# Side-chain edits in a minibinder against ribonuclease VapC

The target was VapC, a bacterial ribonuclease from a family of toxins found in toxin-antitoxin systems. Its site combined a hydrophobic patch, formed mostly by helices, with charged side chains and an exposed loop at the margins.

Target sequence: MKILDSDHCIAILRGRLDLQMQVGATEDLAVTSVSVAELMHGANRSQRPADNLARLDVLLAALVILPFDEATARRFGVLKAALEKSGSPLHDMDLQIASIALENNAPLVTHNRRHFSRIENLTREDWLAE

Starting 66-residue binder: SDEELIYENGFLNLIEFTLKKFAEKGKKEGGYSPKLLAATQALQAKREAQKPIVARLRRESRARHQ

Predicted structure:
């Protein structure tokens, strides 16, 4: 199972990334509920919200939606305190996404690899890199 | 425009991917849900309405890459 960050979801929605070209037929793909909130916000504020919401619904129907729950919230607290102590803070949304990926032992697919490089044991992929 | 072509072709590719995943999810979950039915019906309707546009876009794409 691999977790798509919102940057990859946006690329898919805009036709810039074709999932059939990236993954085999049997590979499970996921998205975090944190990313879903971001995508819902973007779609609802867009110039064509009805079109973009319908397109988002098609994408989300193909993905496992991973929650930010008590276990991931506990990991978030530990990770945030550690990064603050080391002088390497991240924005809360990115840290919530990373906490979900760590709890699920799943690679995070993101173009924002520099931000996530500070997180030990987080496997990363980038399908938008040249 | 090329942007409209990319957007429309991308959406049809996404519909196809999701239909494949819907069939896979139905097997794993052992059942049918009203949400998945509604999404499938919407996908089928979108695909049928866009058939002439897709055929035109694919012909134009092939002509460019020959």

All structures and binding effects described here were computed rather than measured. Each variant was made from the working design, the best up to that point, and compared with it.

## 1. p.Tyr7Arg

Tyr7, in the binder's first helix, hydrogen-bonded to target Asn52 and Arg55 and lay against the latter. With p.Tyr7Arg, predicted affinity improved over the starting design, and the edit was carried forward.

Arg7 kept the bond to Asn52, touched target Arg14 and formed a salt bridge with Asp51, although it sat near the like charges of Arg48 and Arg55. Losing the bulky ring may have eased the fit at this margin; the contacts alone did not establish that the salt bridge was responsible.

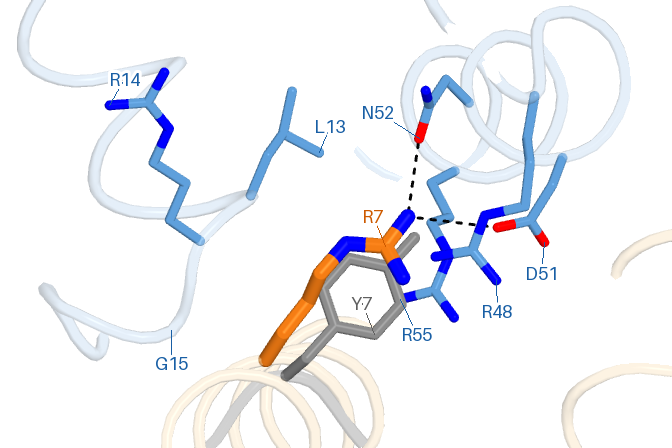
The p.Tyr7Arg edit, with the old side chain in gray, the new one in orange, and target residues including Asp51, Asn52 and Arg55 in blue. Each close-up shows one of several predicted models, with close polar atoms joined by dashes; the description keeps to bonds found in a majority of the models.

## 2. p.Glu16Thr

Binder Glu16, in the same helix, only grazed target Gln20. The p.Glu16Thr edit was predicted to make binding neither tighter nor looser, and it was not kept. Thr16 made equally marginal contact, suggesting that this position contributed little.

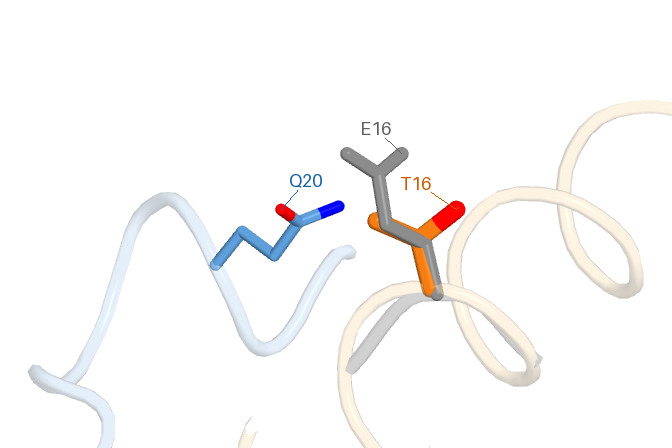
The p.Glu16Thr edit beside target Gln20.

## 3. p.Leu14Trp and p.Glu16Thr

This variant paired p.Glu16Thr, near target Gln20, with p.Leu14Trp, which replaced a first-helix leucine nestled among target Ile12, Val58 and Leu59. It was modelled as a far worse binder than the working design and was discarded.

No reliable pose emerged. Because p.Glu16Thr alone had been neutral, tryptophan was the likely cause, its indole probably being too large for the space that leucine filled.

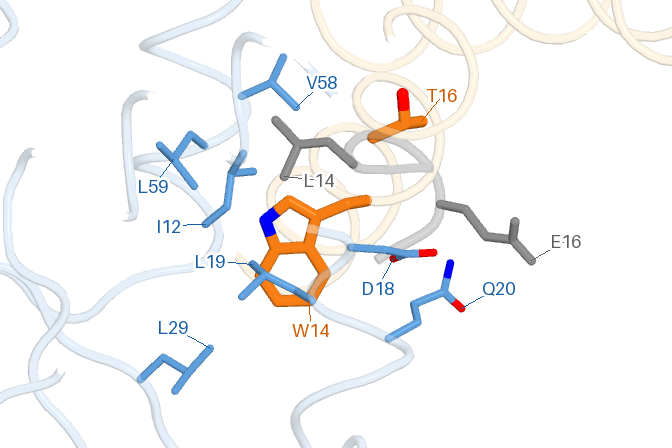
The p.Leu14Trp and p.Glu16Thr edits overlaid on the earlier pose, with target Ile12, Gln20, Val58 and Leu59.

## 4. p.Phe17Trp and p.Thr18Pro

Binder Phe17 rested against target Leu19, Gln20, Val23, Leu29 and Ala62. Its helical neighbor Thr18 hydrogen-bonded to the backbone of target Val58 and touched Val58, Ala61 and Ala62. With p.Phe17Trp and p.Thr18Pro, the variant was predicted to bind far more weakly than the working design, which stayed in place.

The binder could not be placed with confidence. Tryptophan may have crowded the patch, while proline lacks a hydroxyl and tends to distort helices. Either could have sufficed.

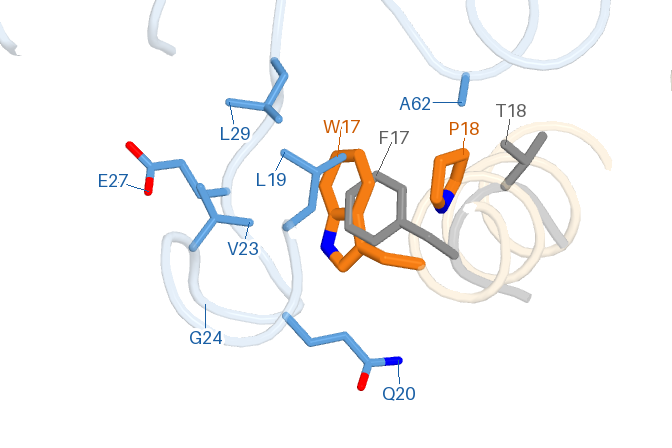
The p.Phe17Trp and p.Thr18Pro edits near target Leu19, Val23, Leu29 and Ala62.

## 5. p.Glu24Met and p.Gly31Thr

Glu24, late in the binder's first helix, touched target Ala25 and hydrogen-bonded to the backbone of Thr26. Gly31, in a binder loop, had no persistent target contact. Computed binding with p.Glu24Met and p.Gly31Thr was about equal to that of the working design, and neither edit was retained.

Met24 leaned on Thr26 without the hydrogen bond, and Thr31 still had no steady partner. Binder Phe17 and Lys21 gained contacts with target Ala25 and Ala62, respectively, and binder Lys25 formed a salt bridge with target Asp28. These shifts may have been minor or may have offset the lost bond.

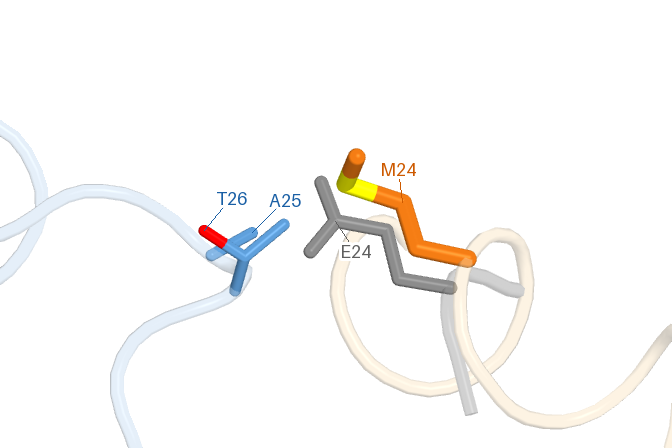
The p.Glu24Met edit beside target Ala25 and Thr26.

## 6. p.Glu8Trp and p.Phe17Ser

The binder's first helix was changed by p.Glu8Trp, which removed a salt bridge to target Arg55, and p.Phe17Ser, which removed the ring lying against target Leu19, Val23 and Leu29. What followed was a predicted impairment of binding, and both edits were dropped.

The resulting pose was uncertain. Small, polar serine would be expected to cover the hydrophobic patch poorly, but its effect could not be separated from that of Trp8.

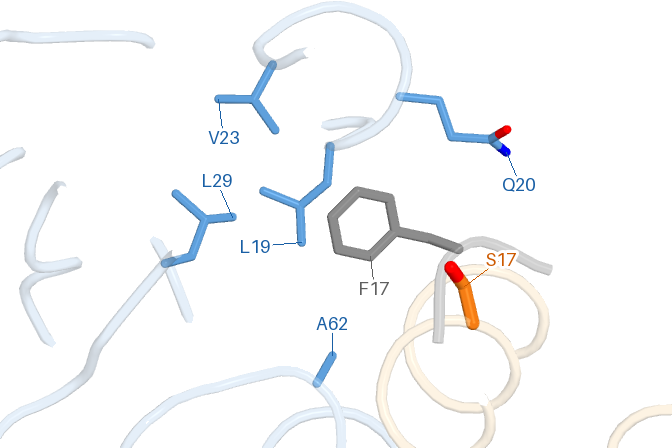
The p.Phe17Ser edit overlaid on the earlier pose, with target Leu19, Gln20, Val23, Leu29 and Ala62.

## 7. p.Phe17Met and p.Glu24Ile

Here p.Phe17Met replaced the same ring, and p.Glu24Ile replaced the glutamate that met target Ala25 and Thr26. Predicted affinity declined steeply from the working design, and the variant was set aside.

No dependable binding mode was found. Methionine is hydrophobic but flexible, and it may have been a poor substitute for a broad, rigid ring. Isoleucine also could not form the side-chain hydrogen bond to Thr26, so the cause remained unresolved.

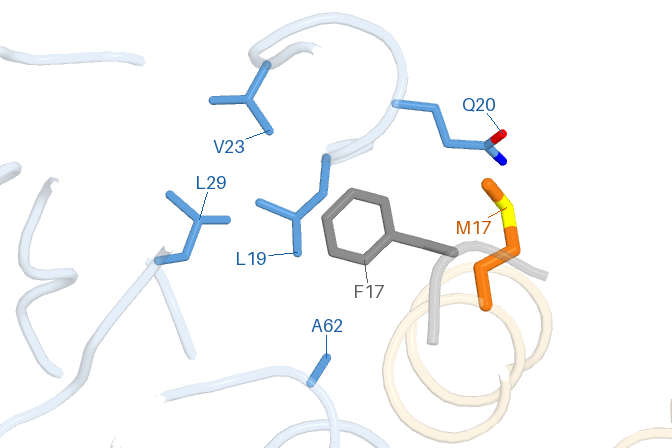
The p.Phe17Met edit overlaid on the earlier pose, with target Leu19, Gln20, Val23, Leu29 and Ala62.

## 8. p.Leu14Phe

The single edit p.Leu14Phe put an aromatic ring where the binder's leucine met target Ile12, Val58 and Leu59. It was predicted to make the binder much looser than the working design and was not adopted.

The variant lacked a well-defined pose. As with tryptophan, hydrophobicity was not enough, which suggested that the recess selected for leucine's size and shape.

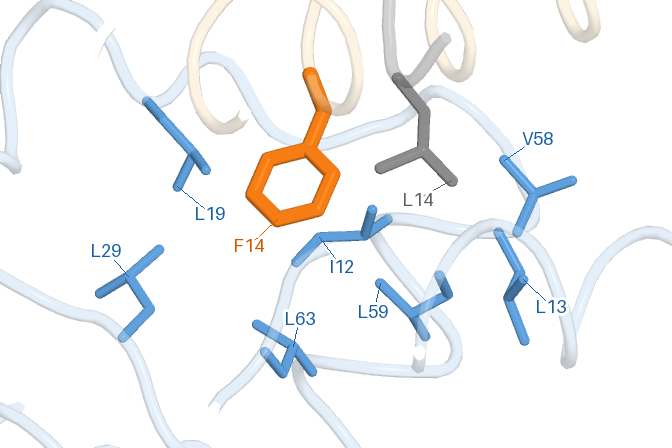
The p.Leu14Phe edit among target Ile12, Leu19, Val58 and Leu59.

## 9. p.Thr18Arg and p.Lys21Arg

The p.Thr18Arg edit replaced the threonine bonded to the backbone of target Val58. One helical turn on, p.Lys21Arg replaced a lysine that hydrogen-bonded to the target loop backbone at Ala25 and Glu27. The variant was modelled as a far better binder and became the working design.

Arg18 preserved the bond to Val58 and touched Val58 and Ala62. Arg21 bonded to the backbone of Gly24 as well as Ala25 and Glu27, and it lay against Ala25. Elsewhere, binder Lys46 reached target Val58, while binder Phe17 and Phe22 lost contact with target Ala62 and Ala61, respectively. A guanidinium group can donate hydrogen bonds to several carbonyls at once, which plausibly suited the loop, but this variant alone did not separate the two edits.

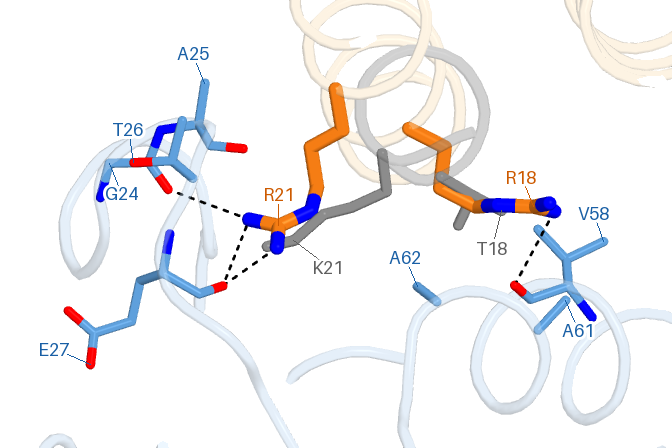
The p.Thr18Arg and p.Lys21Arg edits with target Gly24, Ala25, Glu27, Val58 and Ala62.

## 10. p.Arg18Ile

Binder Arg18, which touched target Val58 and Ala62 and bonded to the Val58 backbone, was replaced in p.Arg18Ile. This variant was predicted to bind far more weakly than the working design and was discarded.

Ile18 touched the same two residues without the hydrogen bond, and binder Lys46 lost contact with Val58. New salt bridges from binder Glu4 and Lys25 to target Arg48 and Asp28, respectively, apparently did not compensate. Position 18 seemed to need a hydrogen-bond donor.

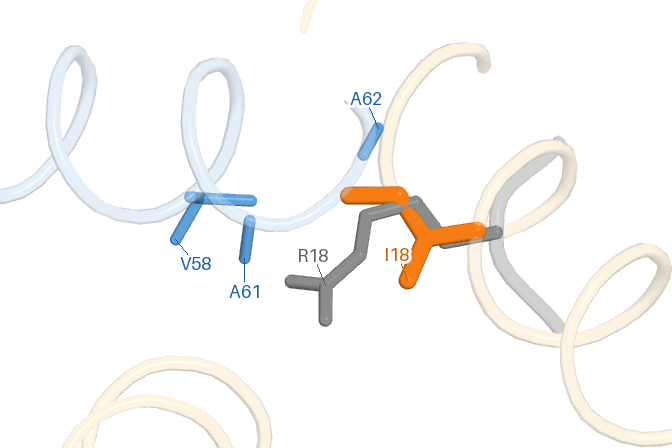
The p.Arg18Ile edit beside target Val58, Ala61 and Ala62.

## 11. p.Leu14Glu

The p.Leu14Glu edit substituted a carboxylate for the binder side chain that contacted target Ile12, Val58 and Leu59. Computed binding was far worse than that of the working design, so leucine stayed.

No trustworthy pose was obtained. Burying a charge among nonpolar residues probably cost its hydration without supplying a partner in return.

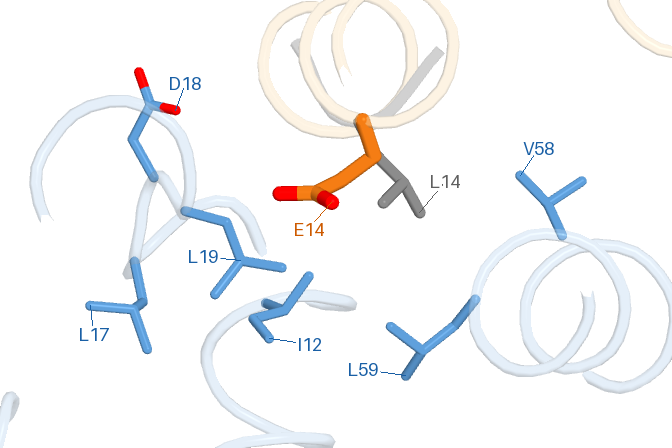
The p.Leu14Glu edit among target Ile12, Leu19, Val58 and Leu59.

## 12. p.Arg7Ile

The binder was changed by p.Arg7Ile, removing an arginine that paired with target Asp51, bonded to Asn52 and lay against Arg55. No net effect on binding was predicted, and Arg7 was retained.

Ile7 touched only target Arg14. Losing the polar bonds may have been balanced by relief from repulsion near target Arg48 and Arg55. The salt bridge therefore appeared dispensable.

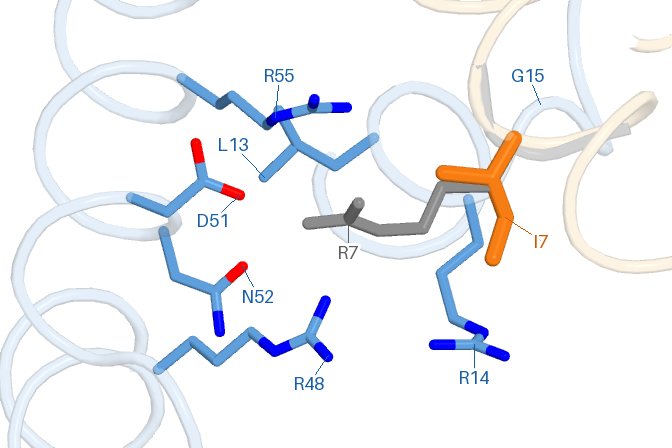
The p.Arg7Ile edit with target Arg14, Arg48, Asp51, Asn52 and Arg55.

## 13. p.Arg21His

Binder Arg21 hydrogen-bonded to the target backbone at Gly24, Ala25 and Glu27. With p.Arg21His, predicted affinity declined from the working design, and the edit was not kept.

His21 held only the bond to Ala25, and binder Glu24 no longer rested on that residue. Histidine probably lacked the reach and the donors to span the loop.

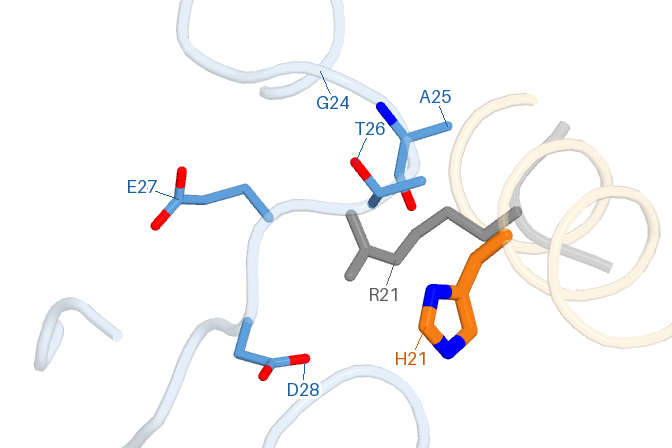
The p.Arg21His edit beside target Gly24 through Asp28.

## 14. p.Phe11Glu

Phe11, in the binder's first helix, lay across target Arg55 and Val58. The p.Phe11Glu edit was predicted to make the binder much looser than the working design and was dropped.

The complex could not be modelled confidently. Although glutamate might have paired with Arg55, losing a flat ring over that side chain and Val58 probably mattered more.

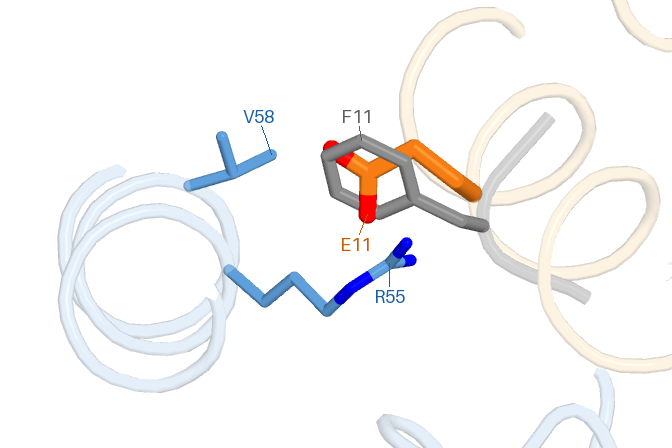
The p.Phe11Glu edit beside target Arg55 and Val58.

## 15. p.Arg18Thr

The p.Arg18Thr edit restored the binder's original residue in place of the arginine that bonded to the backbone of target Val58 and touched Val58 and Ala62. The variant was modelled as a better binder than the working design and replaced it.

Thr18 kept the hydrogen bond and touched target Ala61 and Ala62. Binder Phe17 and Phe22 regained their contacts with Ala62 and Ala61, and Leu43, in the binder's second helix, met Val58. The smaller donor probably let the surfaces settle closer together. This reversion also pointed to p.Lys21Arg as the source of the gain in variant 9.

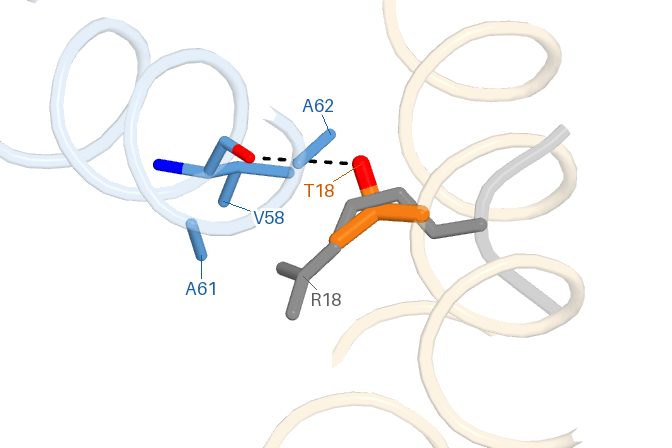
The p.Arg18Thr edit beside target Val58, Ala61 and Ala62.

## 16. p.Phe11His and p.Glu16Asp

This variant combined p.Phe11His, at the binder ring covering target Arg55 and Val58, with p.Glu16Asp, at the residue that brushed target Gln20. It was predicted to bind about as well as the working design, which was left unchanged.

His11 kept both contacts, Asp16 remained peripheral, and binder Lys46 lost contact with Val58. Set against the glutamate result, this suggested that a flat ring mattered more at position 11 than strong hydrophobicity.

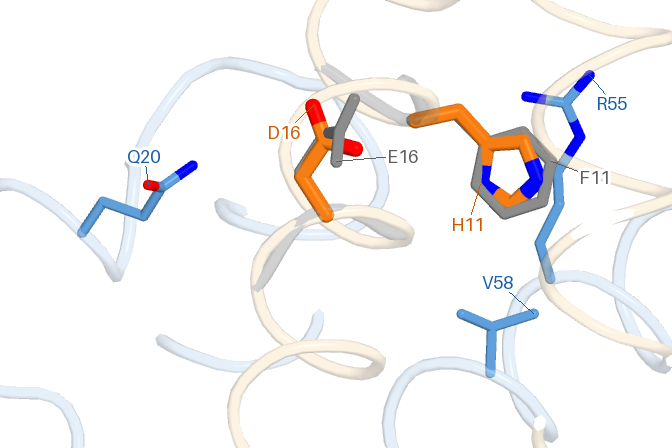
The p.Phe11His and p.Glu16Asp edits with target Gln20, Arg55 and Val58.

## Final design and target preferences

The best design was variant 15, which carried p.Tyr7Arg and p.Lys21Arg. It was predicted to bind far better than the starting design, and its interface was modelled with confidence.

Final sequence: SDEELIRENGFLNLIEFTLKRFAEKGKKEGGYSPKLLAATQALQAKREAQKPIVARLRRESRARHQ

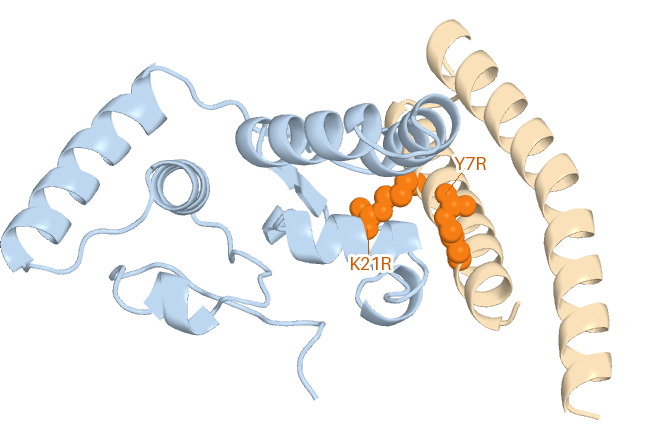
The final complex, with the target in pale blue, the binder in pale orange, and the side chains from p.Tyr7Arg and p.Lys21Arg as orange spheres.

The predictions favored a binder helix that laid Phe11, Leu14 and Phe17 along the target's hydrophobic patch, with Leu43 and Lys46 of the second helix adding contact at target Val58. Position 14 favored leucine, and position 11 accepted either a phenylalanine or a histidine ring. Phenylalanine appeared best at position 17, although it was only ever replaced alongside another edit.

They also favored hydrogen bonds to exposed target backbone: a compact donor, threonine, at binder position 18 for Val58, and arginine at position 21 for the loop from Gly24 to Glu27. Binder position 7 did about equally well with arginine or isoleucine, and positions 16, 24 and 31 tolerated at least some change. The predictions argued against aromatic bulk at position 14, glutamate at 11 or 14, loss of the donor at 18, and a short side chain such as histidine at 21.